# Nanobody mutations against the UPF0235 protein BHW56_01470

The target is BHW56_01470, a UPF0235 family protein from Alphaproteobacteria; the sequence used may represent one domain. The site comprises several β-strands and a loop near the N-terminus.

Target sequence: MFYDTVAEGYVLRIRVTPNASKCGVSGTFSDSIGAVFLKISLISVPEKGKANQELIKYLAKTLHENKGSFSLLSGETDRCKKIFLQTAHSPETEEKLRQMEKMS

Starting nanobody (VHH): DVQLQESGGGLVQAGGSLRLSCAASGSTSDILVMGWWRQAPGKEREFVARIYAGGSTRLADSVKGRFTISIDSAENTLALQMNRLKPEDTAVYYCFAITSDKYWGQGTQVTVSS

Predicted starting complex, target first:
């Protein structure tokens, strides 16, 4: 799965594709050590945090969470990013996360 | 597992400054968030500040502009710089770390006299 349950929330592994024709989930990606990333296409150009802002906006809308609940843990300038979602654990949130893997 | 050791607490007069430290040991590469909570006598614990692995920070409104949180990743040492201290800042300050689990230090007392 592209997410892990941790204390106070979830860690999301995301691989972004900037300069896409539309914003959205475009599948999954596994790296050379088997870590699973959710692929997300973004319209924004890959510069100066624009893609990161679009990504957080997309995740917040899709998961029905405030944008302030998301923090970048790694990958500020990389396509592969880790994002912390600070929210109470709930079966509803975990179901939404699982459904995102199916949205391609 | 992560072990946390606070230091730097003490007695200070109102308007003064104090710097708290929290040394982390053990499985420190798994740390996603570090921060501080405090508990005054007869009150519930309250959030003070946190720093995320990517470097972003959040502070409670009651301490914004007076407190600064930072981390020395080479030494895995969290710091809280507390300036313009008020008697209302008197509390036990607890360091915490978030991995797959949540870890707490033992606390360090800060007392601000008027």
């Amino acid at each position: 799965m592209f997410y892990d349950t941790v204390a106070e929330g979830y860690v999301l592994r995301i691989r972004v594709t900037p300069n896409a024709s539309k914003c959205g989930v475009s599948g999954t990606f596994s790296d050379s050590i088997g870590a699973v990333f959710l692929k997300i296409s973004l319209i924004s150009v890959p510069e100066k945090g624009k893609a990161n802002q679009e990504l957080i906006k997309y995740l917040a809308k899709t998961l029905h969470e405030n944008k302030g609940s998301f923090s970048l843990l790694s990958g500020e300038t990389d396509r592969c990013k880790k994002i912390f979602l600070q929210t109470a654990h709930s079966p509803e949130t975990e179901e939404k996360l699982r459904q995102m893997e199916k949205m391609s | 597992d992560v072990q946390l050791q606070e230091s730097g607490g003490g007695l200070v007069q109102a308007g003064g400054s104090l710097r708290l430290s929290c040394a982390a040991s053990g499985s420190t590469s798994d740390i996603l968030v570090m921060g501080w909570w405090r508990q005054a006598p007869g009150k519930e614990r309250e959030f003070v500040a946190r720093i995320y692995a990517g470097g972003s920070t959040r502070l409670a409104d009651s301490v914004k502009g007076r407190f600064t949180i930072s981390i020395d990743s080479a030494e895995n040492t969290l710091a809280l710089q507390m300036n313009r201290l008020k008697p209302e800042d008197t509390a036990v300050y607890y360091c915490f770390a978030i991995t797959s689990d949540k870890y707490w230090g033992q606390g360090t007392q800060v007392t601000v006299s008027s």

Both chains are numbered sequentially, without an antibody numbering scheme. The target's strands contribute Thr5, Val11, Ser71, Leu72, Leu73, Lys82, Phe84 and Gln86, and its loop contributes Val6, Ala7 and Glu8. Initially, the nanobody's CDR2 meets the strands, CDR3 follows the loop and CDR1 touches both.

All structures and binding effects described here are computed, not measured. Each step mutates the working design, the best nanobody so far, and is compared with it.

## 1. Leu32→Val/Val33→Tyr

With Leu32→Val/Val33→Tyr in CDR1, predicted affinity rises. Leu32 packs against target Val6 and Val11; the shorter valine keeps Val6 and trades Val11 for Leu73 and Phe84. Tyr33 preserves the old valine's contact with target Phe84 while also packing against and hydrogen-bonding to Glu8. Nanobody Lys102 gains contact with target Ala7. A ring with a hydroxyl plausibly suits this partly nonpolar, partly charged surface, although either mutation could supply the gain. Both enter the working design.

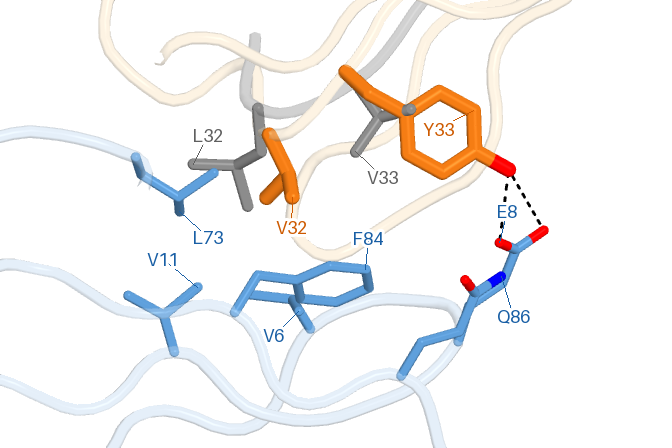
Leu32→Val/Val33→Tyr near target Val6, Glu8, Val11, Leu73 and Phe84, with old side chains gray, new ones orange and target residues blue. Dashes in these pictures mark polar contacts in a single prediction; the description keeps to bonds found in a majority of the models.

## 2. Ala53→Trp/Asp101→Trp

The predicted effect of Ala53→Trp/Asp101→Trp is strongly negative. Beforehand, Ala53 in CDR2 rests against target Leu73, and Asp101 in CDR3 only grazes Ala7. The variant has no reliable modelled pose, so its contacts are unknown. Tryptophan may be too bulky for either position, and the pair is dropped.

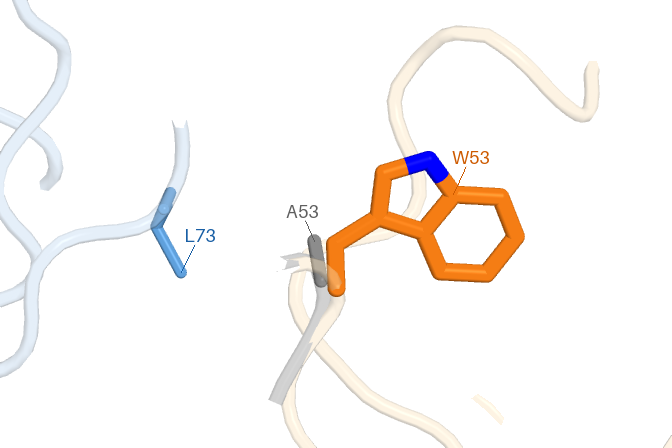
Ala53→Trp beside target Leu73.

## 3. Val32→Leu/Thr99→Gln

The Val32→Leu/Thr99→Gln variant is predicted to bind far more weakly. In the working design, which stands, Val32 contacts target Val6, Leu73 and Phe84, and Thr99 in CDR3 forms a backbone hydrogen bond with Ala7. The variant cannot be placed with confidence. Leucine is accommodated in the starting design, so any difficulty it causes may depend on the new neighbor Tyr33; the glutamine could equally be responsible.

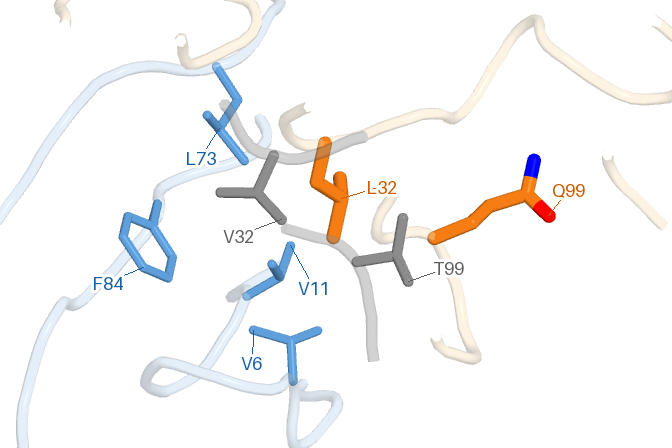
Val32→Leu/Thr99→Gln, shown with target Val6, Val11, Leu73 and Phe84.

## 4. Arg50→Asn/Ser100→Leu

Predicted affinity falls sharply with Arg50→Asn/Ser100→Leu. Arg50 in CDR2 normally hydrogen-bonds to target Gln86, while Ser100 in CDR3 pairs with the backbone of Ala7. No dependable pose emerges after mutation. Asparagine may be too short to reach the glutamine, but its effect cannot be separated from the leucine's. Neither is kept.

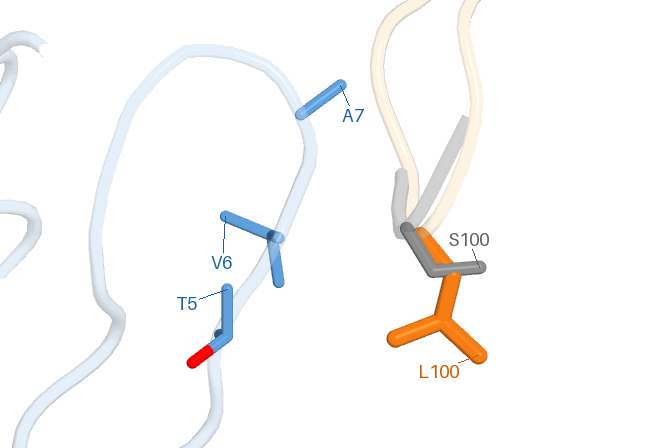
Ser100→Leu next to target Thr5, Val6 and Ala7.

## 5. Phe96→Arg/Ile98→Val

Phe96→Arg/Ile98→Val, both in CDR3, leaves predicted affinity essentially unchanged. Phe96 only brushes target Glu8, whereas arginine forms a salt bridge with it. Shortening Ile98 to valine preserves packing on Glu8 but gives up Ala7. Nanobody Tyr33 also loses contact with target Phe84, and Ser100 loses its backbone bond to Ala7. These losses may cancel the new charge pairing, and the working design stays as it is.

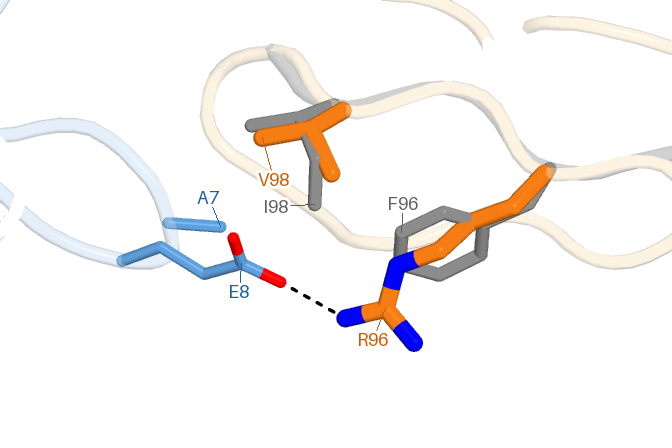
Phe96→Arg/Ile98→Val near target Ala7 and Glu8.

## 6. Gly54→Asp/Ser100→Ala

Gly54→Asp/Ser100→Ala has a large negative predicted effect and is discarded. Both original residues bind through the backbone, Gly54 in CDR2 to target Leu73 and Ser100 to Ala7. The variant's placement is uncertain. Glycine allows backbone angles that other residues adopt less readily, so replacing it could strain CDR2, though the alanine may also contribute.

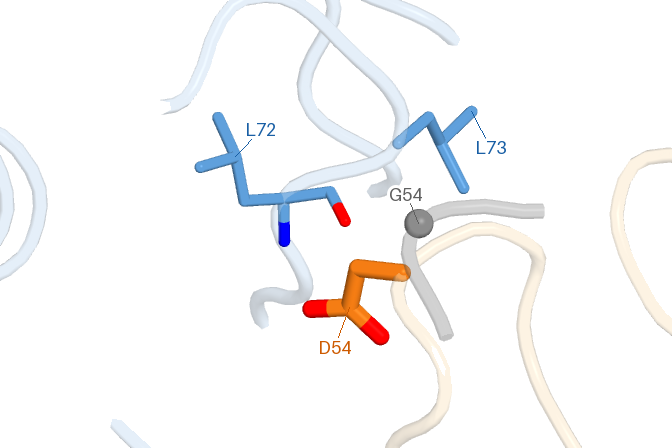
Gly54→Asp beside target Leu72 and Leu73.

## 7. Ser100→Lys/Asp101→Gln

With Ser100→Lys/Asp101→Gln in CDR3, the nanobody is predicted to bind more tightly. The contacts do not explain this: Ser100's backbone bond to target Ala7 gives way to glancing contact between Lys100 and Thr5, Val6 and Ala7, and Gln101 grazes Ala7 as the aspartate does. One possibility is that a more positive CDR3 suits the acidic target Glu8 nearby. Both mutations are carried forward.

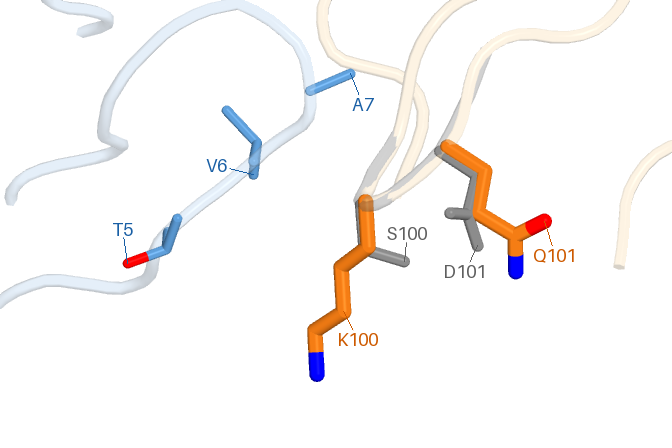
Ser100→Lys/Asp101→Gln alongside target Thr5, Val6 and Ala7.

## 8. Phe96→Tyr/Thr99→Tyr

Predicted affinity falls with Phe96→Tyr/Thr99→Tyr. Position 96 loses its marginal contact with target Glu8 and finds no stable replacement, while Tyr99 keeps the threonine's backbone bond to Ala7. Neither tyrosine gains an interaction, but such small contact changes leave the decline unexplained. The pair is not adopted.

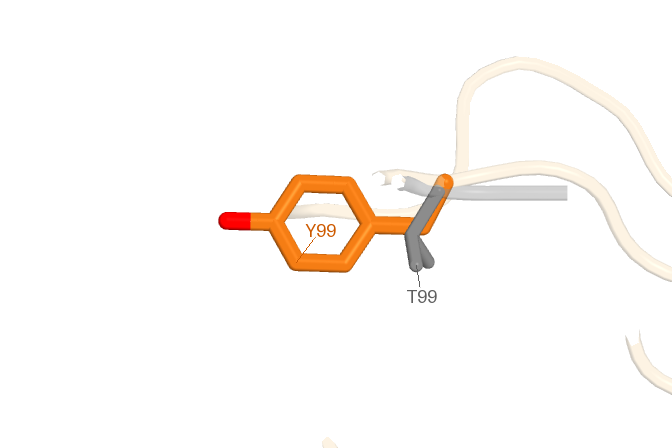
Close-up of Thr99→Tyr, with no target residue near enough to be drawn.

## 9. Gly54→Ile/Thr99→Leu

For Gly54→Ile/Thr99→Leu, the predicted effect is strongly negative. The original residues make backbone bonds to target Leu73 and Ala7, respectively, and the variant yields no trustworthy pose. A β-branched isoleucine could restrict the CDR2 backbone where glycine leaves it free, although the leucine is not tested separately. The working design is unchanged.

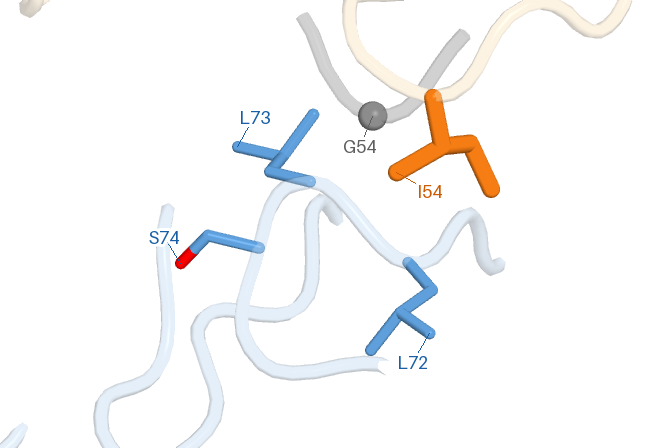
Gly54→Ile near target Leu72, Leu73 and Ser74.

## 10. Gly54→Leu/Lys102→Leu

The Gly54→Leu/Lys102→Leu variant is predicted to bind much more weakly and is set aside. Before mutation, Gly54 pairs with the backbone of target Leu73, and Lys102 in CDR3 lies against Glu8. The new interface cannot be modelled reliably. Crowding at position 54, removal of a positive charge beside the glutamate, or both could account for the loss.

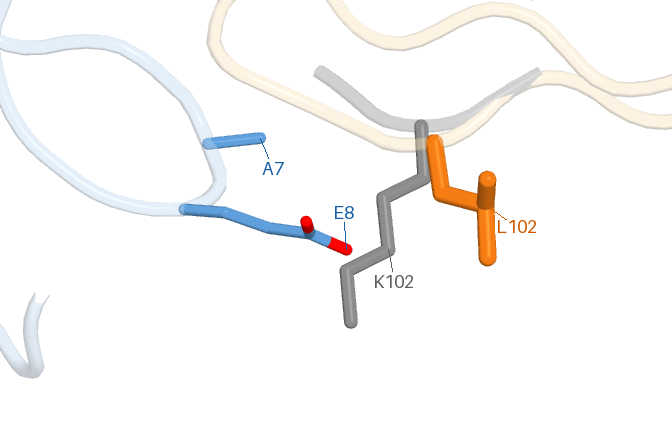
Lys102→Leu near target Ala7 and Glu8, with the variant superimposed on the earlier design's pose.

## 11. Tyr52→Asp/Ile98→Val

Tyr52→Asp/Ile98→Val has a negative predicted effect. Tyr52 in CDR2 packs against target Ser71 and Phe84; aspartate hydrogen-bonds to Ser71 and contacts Leu73 but no longer reaches Phe84. Val98 again gives up target Ala7 while keeping Glu8, and nanobody Ala53 loses Leu73. Since Val98 also occurs in the neutral step 5, suspicion falls on exchanging an aromatic ring for a charge on a nonpolar patch, though the backgrounds differ. Neither mutation is retained.

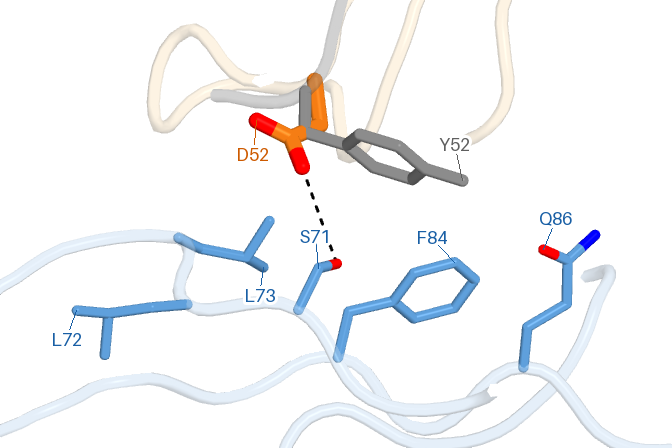
Tyr52→Asp, shown with target Ser71, Leu72, Leu73, Phe84 and Gln86.

## 12. Tyr33→Asp/Ile98→Thr

With Tyr33→Asp/Ile98→Thr, predicted affinity falls steeply. Tyr33 ordinarily hydrogen-bonds to target Glu8 and packs against it and Phe84, while Ile98 covers Ala7 and Glu8. No convincing pose is found for the variant, which is dropped. Aspartate would probably repel the glutamate, and both replacements offer less nonpolar surface.

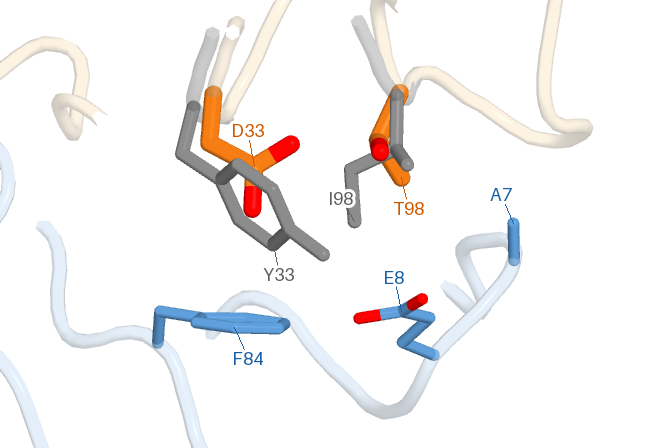
Tyr33→Asp/Ile98→Thr near target Ala7, Glu8 and Phe84.

## 13. Ile98→Leu/Thr99→Val

Ile98→Leu/Thr99→Val in CDR3 has a positive predicted effect. Leu98 keeps the isoleucine's contacts with target Ala7 and Glu8 and adds Phe84. Val99 lacks the threonine's backbone bond to Ala7 and only skims Val6, but nanobody Lys100 now bonds to the Ala7 backbone. Nanobody Val32 loses contact with target Val6. Leucine branches farther from the backbone, which may help it reach the phenylalanine, although the valine could share the credit. Both join the working design.

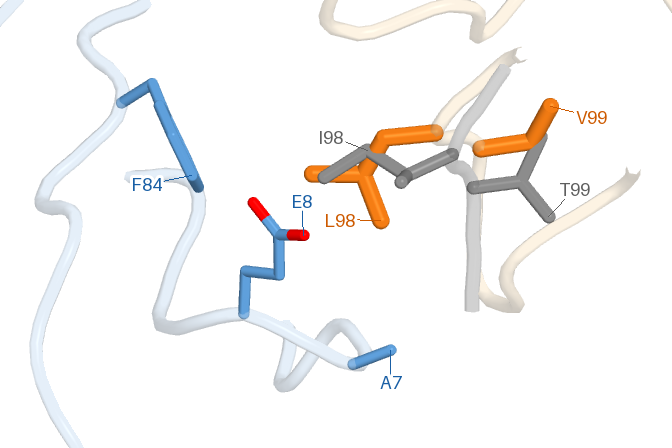
Ile98→Leu/Thr99→Val beside target Ala7, Glu8 and Phe84.

## 14. Tyr33→Asp/Leu98→Arg

Predicted affinity falls substantially with Tyr33→Asp/Leu98→Arg, and the working design stands. Both original side chains pack against target Glu8 and Phe84, with Tyr33 also hydrogen-bonding to Glu8 and Leu98 contacting Ala7. The variant's pose is unresolved. Arginine could in principle pair with the glutamate, but two charged replacements probably suit the phenylalanine poorly. The mutation shared with step 12 points toward Asp33 without isolating it.

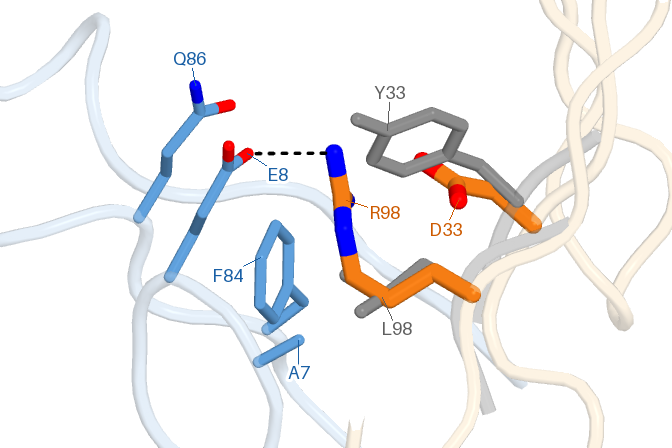
Tyr33→Asp/Leu98→Arg, shown with target Ala7, Glu8, Phe84 and Gln86.

## 15. Val32→Arg/Tyr52→Arg

With Val32→Arg/Tyr52→Arg, the nanobody is predicted to bind far more weakly. Val32 and Tyr52 both cover target Leu73 and Phe84, and the tyrosine also contacts Ser71. The variant has no well-defined placement. Burying long, charged side chains against this hydrophobic patch is likely to be costly, and neither is kept.

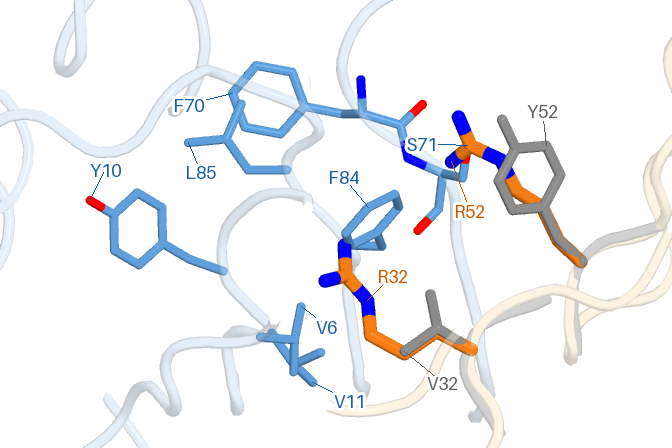
Val32→Arg/Tyr52→Arg near target Val6, Val11, Ser71 and Phe84, with the variant overlaid on the earlier design's pose.

## 16. Gly54→Asn/Phe96→Leu

The predicted effect of Gly54→Asn/Phe96→Leu is negative. Asn54 preserves glycine's backbone bond to target Leu73, adds a hydrogen bond to the Leu72 backbone and packs against both leucines. Leu96 loses the phenylalanine's faint contact with target Glu8, and nanobody Lys102 loses Ala7. Asparagine adopts glycine-like backbone angles relatively easily, which may explain why the pose survives here, unlike with the other replacements at position 54. The added contacts bring no net benefit, and the pair is dropped.

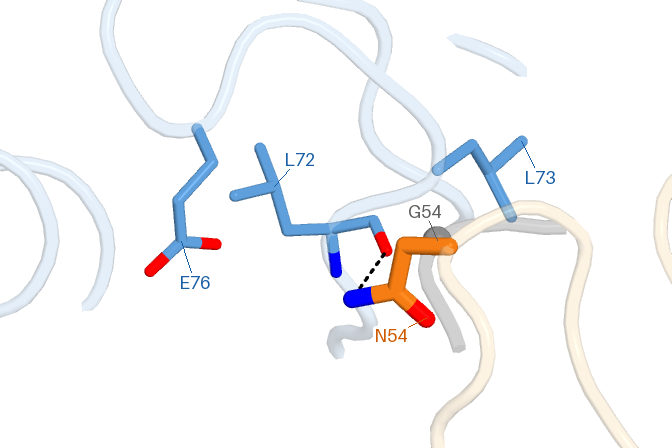
Gly54→Asn beside target Leu72, Leu73 and Glu76.

## Final design and what the target favors

The best design overall comes from step 13 and carries Leu32→Val/Val33→Tyr/Ile98→Leu/Thr99→Val/Ser100→Lys/Asp101→Gln. It is predicted to bind far more tightly than the starting nanobody, with a confidently modelled interface.

Final nanobody: DVQLQESGGGLVQAGGSLRLSCAASGSTSDIVYMGWWRQAPGKEREFVARIYAGGSTRLADSVKGRFTISIDSAENTLALQMNRLKPEDTAVYYCFALVKQKYWGQGTQVTVSS

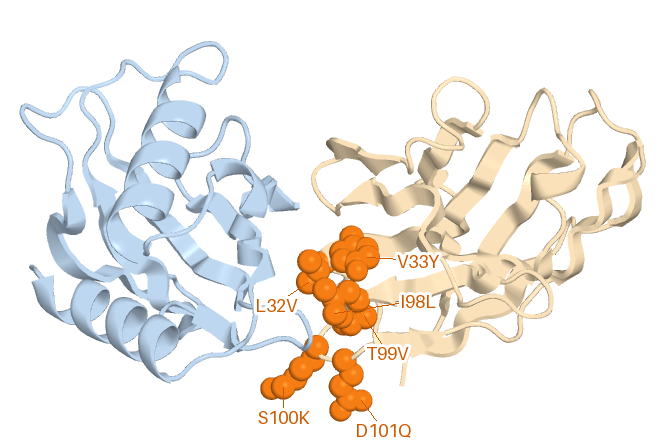
The final complex, with the target pale blue, the nanobody pale orange and side chains that differ from the start as orange spheres.

The predictions favor nonpolar or aromatic cover for target Leu73 and Phe84. Nanobody Val32 and Tyr52 contact both, Ala53 rests on Leu73, and Tyr33 and Leu98 span from Phe84 to Glu8. Polar anchors accompany this packing: nanobody Tyr33 hydrogen-bonds to target Glu8, Arg50 to Gln86, and the backbones of Gly54 and Lys100 to Leu73 and Ala7, respectively. Along the target loop, a positively charged CDR3 appears suitable, with Lys102 lying against Ala7 and Glu8.

Because every mutation is tested in a pair, individual preferences remain inferences. The predictions favor keeping glycine at nanobody position 54 and a small residue at 53. They argue against charged side chains at 32, 52 and 98, an acid at 33, and giving up Arg50 or Lys102. An added salt bridge or hydrogen bond is no assurance of higher predicted affinity when existing packing is lost.